Mutating a minibinder against ribosomal protein uL10

The target is large ribosomal subunit protein uL10 from Myxococcus xanthus.

Target sequence: MLKSEKEEMIKELHEKFSRTTSAVVAEFTKVDVETVTKLRKKFREGNVEYKVIKNTLARRAAQGTSVSVIADDFTGPVALCISYGDVVAPAKILVEFAKDIEDKIKIRTAVVEGRKVDVAGVKALAKLPGLPELRAQLLGVISEPASKLVRTIAAPGSQLARVVQANADKAQG

Starting binder sequence: GKKKKKKREEERRRERNQLIIKIIYARRLIEVILEEMEKIGDKGDYKILKILIIILRYVERQLNRLEKKLEKLEAQ

Co-folded model of the target and the binder:
């Protein structure tokens, strides 16, 4: 690869990293073509870019972007799952797909809105409800009495629910 | 000892992860609330709009508290 081609690839990747809302770094071990094709399809459906990276180019491209916090994790045979919109989509798709393939996919780390997140955090992020589910929960809540409002909102997030409940109790009068 | 220190570090990592996840959840919920407020505003249903505003204010307050907690944790 020519030096000018490498520089152009780094510039292009740097622009992508500057727009990145979240990215997950994963290792893929002996994954067959059929499985990779399924995975690429799921990522396309979720508007997540799946990219096998050349580590030295990616490390350079990450400098000066929010992705730089995970640049040291660009080692070995890794790929990036990148979102420019939905922060949880890469984590949800990858964690769900990893359940089907046992030990062939290893989640290494992620960057979420400029913050590095470990494997446990990626798995927790994947458990968040999607936007359609959140919308359905909200619509269900606003058509119920105030006491049910607090209980229904409580189900997705315990600390947030406690504060809403306390204020609902105050407003009962 | 070393086991107690390692356990405290793991608890800090879990707390950081929990704060990040709650912040993301709150931001996504605010987005959904704003979208629904726009739709309801077009219909002129003031009762539902008032409920959405109350929920939005609570979530915004919680987001601010969570962000400040995370900043303090990361400054240590």
């Amino acid at each position: 690869m020519l030096k000018s081609e490498k520089e152009e690839m780094i510039k292009e990747l740097h622009e992508k990293f500057s727009r990145t809302t979240s990215a997950v770094v994963a290792e893929f071990t002996k994954v067959d073509v059929e499985t990779v094709t399924k995975l690429r399809k799921k990522f396309r459906e979720g508007n997540v870019e799946y990219k096998v990276i050349k580590n030295t180019l990616a490390r350079r491209a990450a400098q000066g972007t929010s992705v730089s916090v995970i640049a040291d994790d660009f080692t070995g045979p890794v790929a990036l799952c990148i979102s420019y919109g939905d922060v949880v989509a890469p984590a949800k798709i990858l964690v769900e797909f990893a359940k089907d393939i046992e030990d062939k996919i290893k989640i290494r780390t992620a960057v979420v809105e400029g913050r590095k997140v470990d494997v446990a955090g990626v798995k927790a992020l994947a458990k968040l409800p999607g936007l359609p589910e959140l919308r359905a929960q909200l619509l269900g809540v606003i058509s119920e009495p105030a006491s049910k409002l607090v209980r229904t909102i409580a189900a997705p997030g315990s600390q947030l629910a406690r504060v809403v409940q306390a204020n609902a109790d105050k407003a009962q009068g | 000892g070393k086991k107690k220190k390692k356990k405290r570090e793991e608890e800090r990592r879990r707390e950081r992860n929990q704060l990040i996840i709650k912040i993301i959840y709150a931001r996504r919920l605010i987005e959904v609330i704003l979208e629904e407020m726009e739709k309801i505003g077009d219909k002129g249903d003031y009762k539902i709009l008032k409920i959405l505003i109350i929920i939005l204010r609570y979530v915004e307050r919680q987001l601010n508290r969570l962000e400040k907690k995370l900043e303090k944790l990361e400054a240590q």

All structures and binding effects described here come from computation, and none is an experimental finding.

1. N17L, Y25Q and E74Y together come out behind the starting binder in the prediction, so it remains the parent sequence. In the binder's first helix, L17 cannot make the hydrogen bond that N17 gave target D118, and Q25 loses the tyrosine's contact with target P129. In the second helix, Y74 still lies against target R115 but has no charge to pair with it. Any of these losses could contribute.

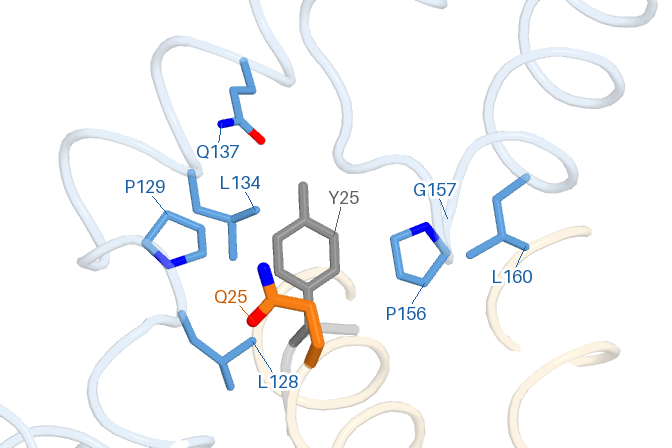
Y25Q near target L128, P129 and L134, with the old side chain gray, the new one orange and target residues blue. Each close-up shows one of several predicted models, with close polar atoms joined by dashes; the text counts only contacts that most of the models share.

2. Y25W, R28M, V32W and E36I give a large predicted loss and are dropped. The variant cannot be placed reliably on the target, so only the old contacts offer clues. Binder R28 and E36 formed salt bridges with target D86 and R135, which hydrophobic replacements cannot do. Two tryptophans may also crowd the surface around target L134, where Y25 and V32 sat.

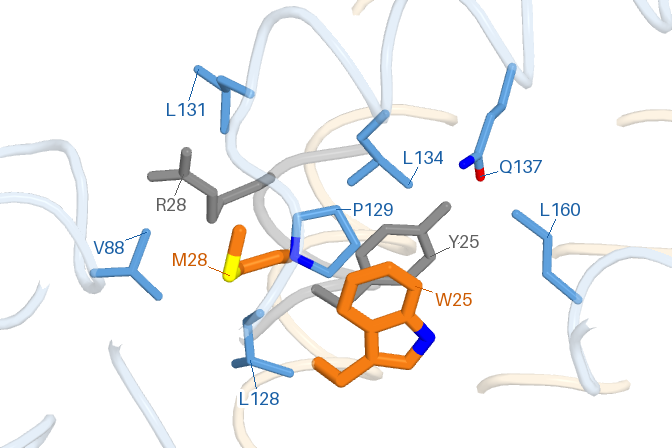
R28M and Y25W with target V88, L128, P129, L131 and L134.

3. Computed binding drops sharply with Y25V, R28H and E74H, and the parent sequence stays. Again there is no trustworthy model of the complex. Valine has much less reach than the tyrosine that covered target L128, P129 and L134, and mostly neutral histidines are poor substitutes in the salt bridges to target D86 and R115.

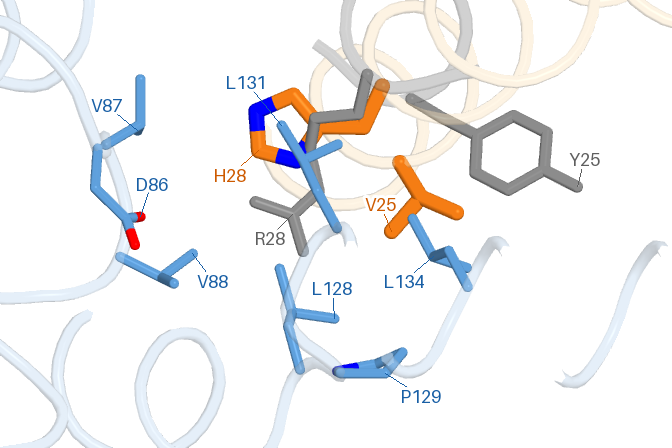
R28H and Y25V with target D86, V88, L128, P129 and L134.

4. N17M, I20F, I21L and R28G come out ahead in the prediction, and this variant becomes the parent sequence. Binder F20 keeps the contacts with target R115 and V117 and adds V112, plausibly because its broad ring covers more of these strand residues. L21 occupies the same patch as I21, on target A124, L125 and L128, while M17 stays against target G121 without the bond to D118.

G28 gives up the arginine's salt bridge to target D86 and its hydrogen bond to the P129 backbone, so those were dispensable in this combination. Binder I24 now reaches target E113 and binder E31 reaches L131, suggesting that removing bulk lets the helix settle differently. No single mutation can be given the credit.

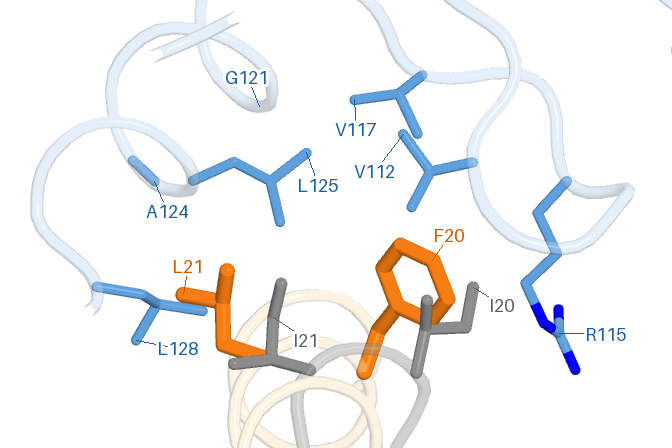
I21L and I20F with target V112, R115, V117, A124, L125 and L128.

5. F20S, L21W, L29W and Y58W fall far behind in the prediction and are discarded. With no dependable placement, the explanation is tentative. Serine removes the ring lying across target V112, R115 and V117, and tryptophan may be too big for the leucine's site by target L125. Binder L29 and Y58 had only grazed the target.

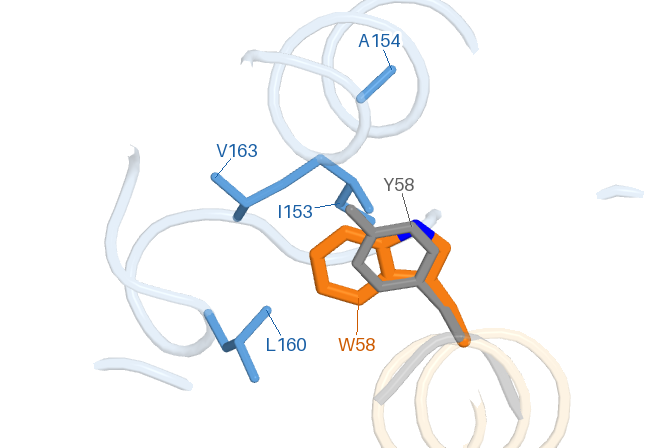
Y58W, with the variant laid onto the earlier design's pose, near target I153, A154, L160 and V163.

6. Y25R, R27K, I54R and Y58N leave computed binding about level, so the parent sequence is unchanged. Binder R25 loses target L134 but, like the parent's tyrosine, touches P129 and hydrogen-bonds to Q137. K27 preserves the salt bridge to target E113. On the second helix, R54 gains a hydrogen bond to target N167 but brings a positive charge near K170, effects that may offset each other, and N58 contacts target V163.

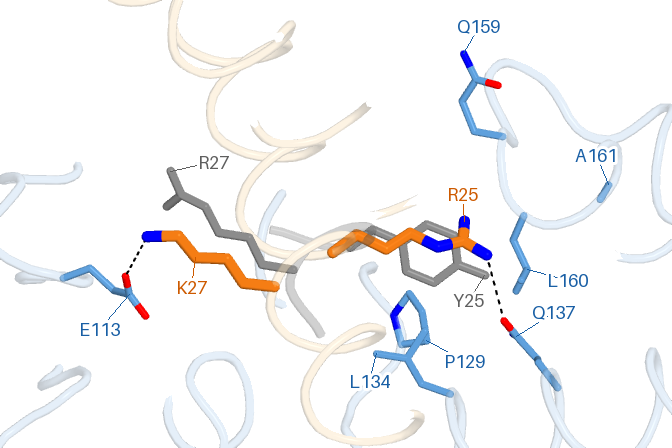
Y25R and R27K with target E113, P129, L134 and Q137.

7. E31R, L34R and E74D produce a predicted gain, and all three go into the parent sequence. Binder R31 keeps the contact with target L131 and also reaches the loop at G85, hydrogen-bonding to its backbone. Arginine suits such a site, with a long stem for packing and a tip rich in hydrogen-bond donors. D74 retains the salt bridge to target R115, and position 34 has no stable target contact before or after. R31 is the most visible explanation, though it is not tested alone.

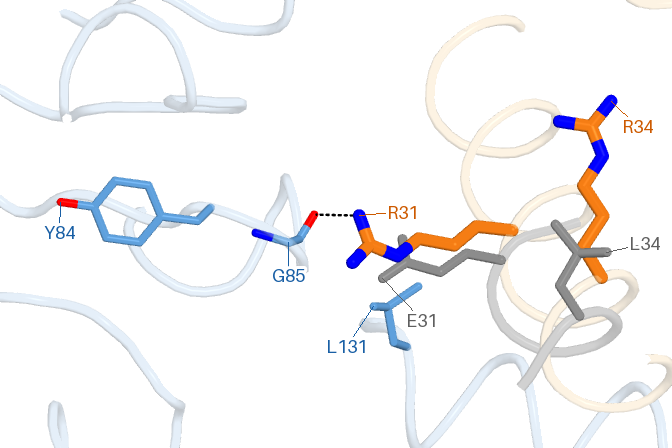
E31R and L34R with target Y84, G85 and L131.

8. With I24M, Y25W, E35Q and Y58V, computed binding goes down, and none is kept. Binder I24 sat among target V87, V112, E113, L125 and L128, and methionine loses L128. W25 still covers target P129 and L134 but lacks the hydrogen bond to Q137. Q35 reduces a salt bridge with target R135 to a neutral hydrogen bond, and V58 loses target V164. Binder F20 picks up target L125, apparently too little to compensate.

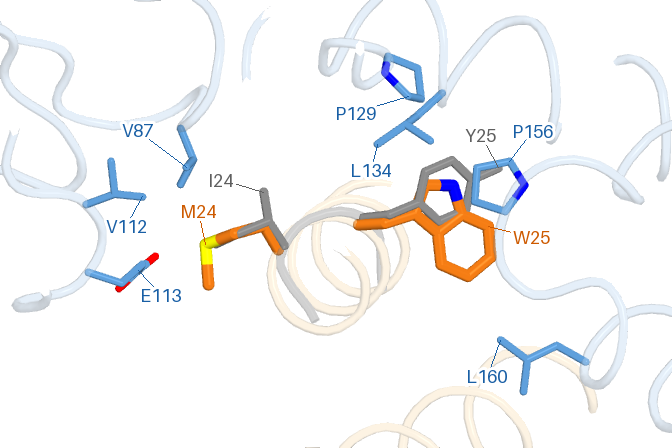
I24M and Y25W with target V87, V112, E113, P129 and L134.

9. Y25R, R27K and Y58N make no real difference to the prediction, and the parent sequence carries on. Binder R25 reproduces the tyrosine's contacts with target P129, L134 and Q137 and adds a hydrogen bond to Q165. K27 again pairs with target E113, while N58 touches L160 in place of V164. As in variant 6, position 25 seems able to do without a ring if a long side chain both packs and reaches Q137.

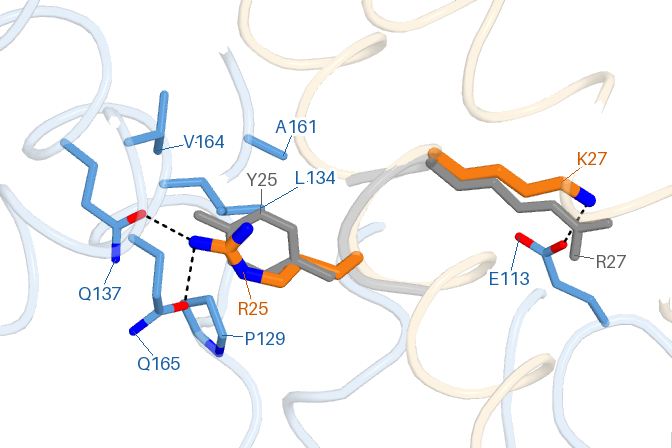
Y25R and R27K with target E113, P129, L134, Q137 and Q165.

10. The prediction is also about even for L21I, I40A and Y58N, which are not adopted. Binder I21 meets target A124, L125 and L128 just as leucine does, so either isomer appears to fit. Position 40 stays clear of the target. N58 now hydrogen-bonds to the backbone of target I153; its partner shifts from variant to variant, which suggests it has no fixed role.

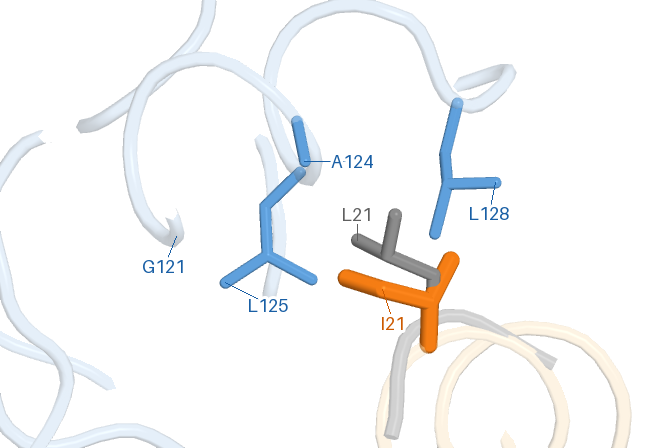
L21I with target G121, A124, L125 and L128.

11. I24D, E35Q and Y58S bring a large predicted loss and are rejected. No convincing complex emerges. Aspartate at binder position 24 would put a charge among target V87, V112 and L125, next to the similarly charged E113, and burying it there is likely costly. Q35 also removes the charge that paired with target R135.

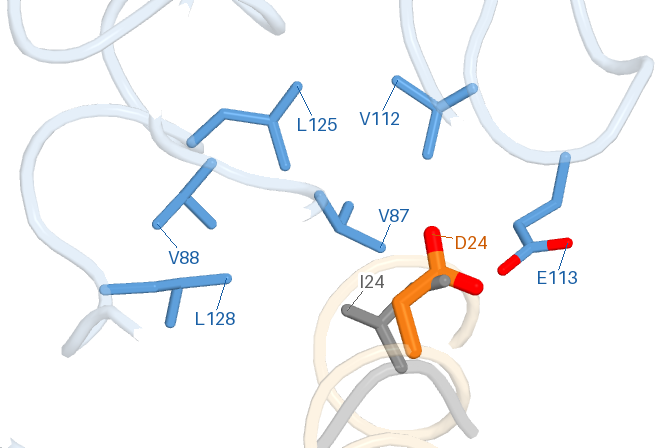
I24D with target V87, V112, E113, L125 and L128.

12. L21K, V32L, Y58M and D74M come out far behind the parent sequence in the prediction and are set aside. Binder K21 still touches target A124 and L128 and reaches Q172, but loses L125, as does binder I24. A charged tip probably suits this hydrophobic patch poorly. M74 cannot pair with target R115, and the salt bridge from binder E35 to target R135 disappears too. L32 keeps the valine's partners, while M58 trades target V164 for I153 and L160.

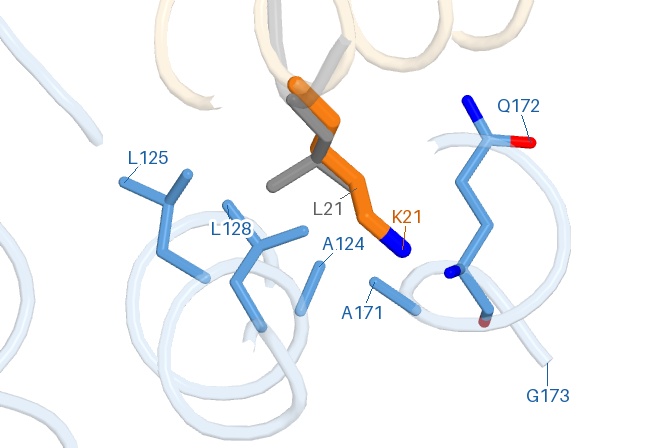
L21K with target A124, L125, L128 and Q172.

13. Computed binding falls steeply for R13N, Y25Q, V32L and E35R, leaving the parent sequence in place. Binder R35 turns the salt bridge with target R135 into a meeting of two positive charges. Q25 touches target L128 but loses P129, L134 and Q137, and binder I24 slips off L125 and L128. New contacts from binder L32 to target L131 and from binder R31 to target E113 do not make up for this. Position 13 has no lasting contact either way.

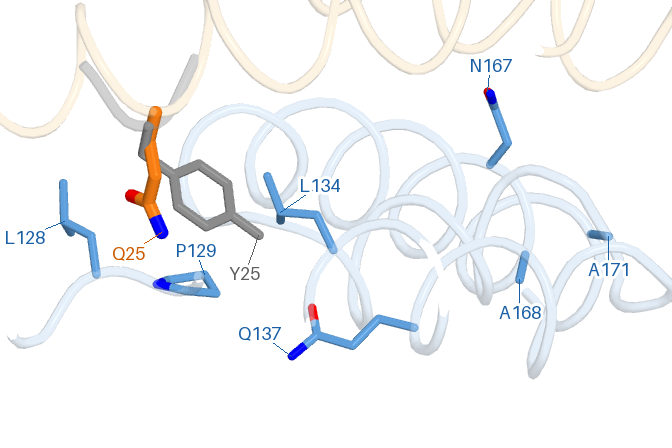
Y25Q with target L128, P129, L134 and Q137.

14. K22L, G28M and R31T result in a predicted loss and are not retained. Binder M28 touches far more than glycine did, reaching target V88, G130, L131 and L134. However, binder I24 loses target L125 and L128, and Y25 loses its bond to target Q137, as if the added bulk props the helix away. T31 is too short to replace the arginine at target G85 and L131, which could also explain the result. Position 22 makes no stable contact.

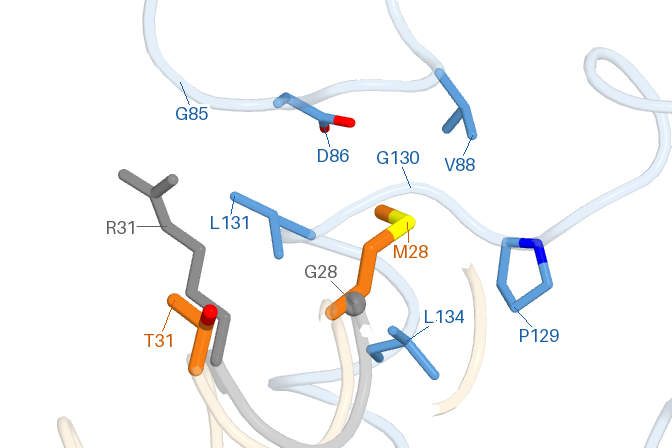
G28M and R31T with target G85, V88, G130, L131 and L134.

15. I24K, L29F and I54E send computed binding far down, and the parent sequence stands. The model finds no reliable arrangement of the two chains. K24 would put a charge in the largely hydrophobic site around target V87, V112 and L125, and E54 would replace a hydrophobic contact with target I153 with another charge. F29 adds bulk where leucine only brushed target L134.

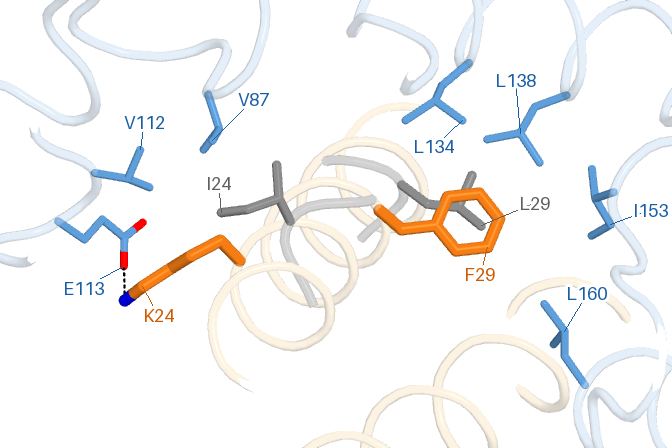
I24K and L29F with target V87, V112, E113, L134 and L138.

16. R13Q, I24W, E35R and E36L give a large predicted loss, so they are dropped. There is no dependable complex to inspect. Tryptophan is hydrophobic but may well be too large for the isoleucine's site between target V87 and L125. Binder E35 and E36 both paired with target R135, and this variant removes both acids while adding a repelling charge.

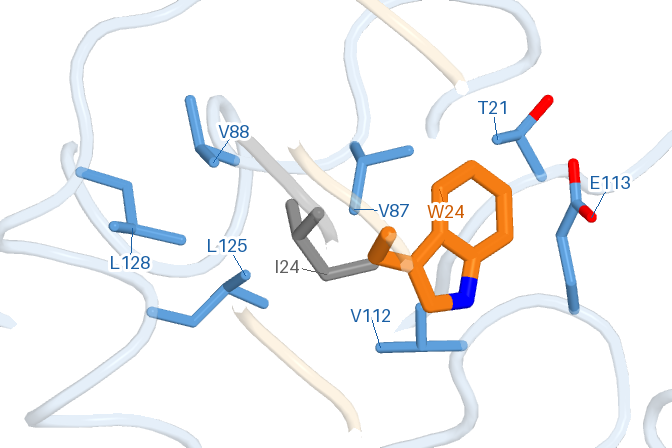
I24W with target V87, V88, V112, L125 and L128.

The best design overall is variant 7, which carries N17M, I20F, I21L, R28G, E31R, L34R and E74D. It comes out far ahead of the starting binder in the prediction, with a confidently modelled interface.

Final binder sequence: GKKKKKKREEERRRERMQLFLKIIYARGLIRVIREEMEKIGDKGDYKILKILIIILRYVERQLNRLEKKLEKLDAQ

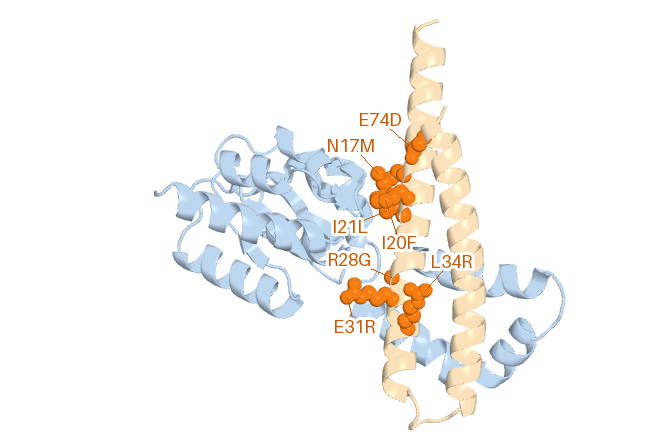
The whole final complex, with the target pale blue, the binder pale orange and side chains that differ from the start as orange spheres.

Mutations were made in groups, so preferences at single positions are inferences. The predictions favor a hydrophobic core on the binder's first helix: phenylalanine at 20 over target V112, R115 and V117, leucine or isoleucine at 21 against target A124, L125 and L128, and isoleucine at 24 between target V87, V112 and L125. Position 25 does best with tyrosine or arginine, which touch target P129 and hydrogen-bond to Q137. Glycine at 28 and arginine at 31 suit the target surface around G85 and L131, while binder V32, I33 and L52 cover target L138.

Around that core, the predictions favor complementary charges: arginine or lysine at binder 27 for target E113, glutamates at 35 and 36 for target R135, and an acid at 74 for target R115. Position 58 tolerates asparagine as well as tyrosine. They disfavor charges or tryptophan at 21 and 24, restoring bulk at 28, and removing or reversing the negative charge facing target R135.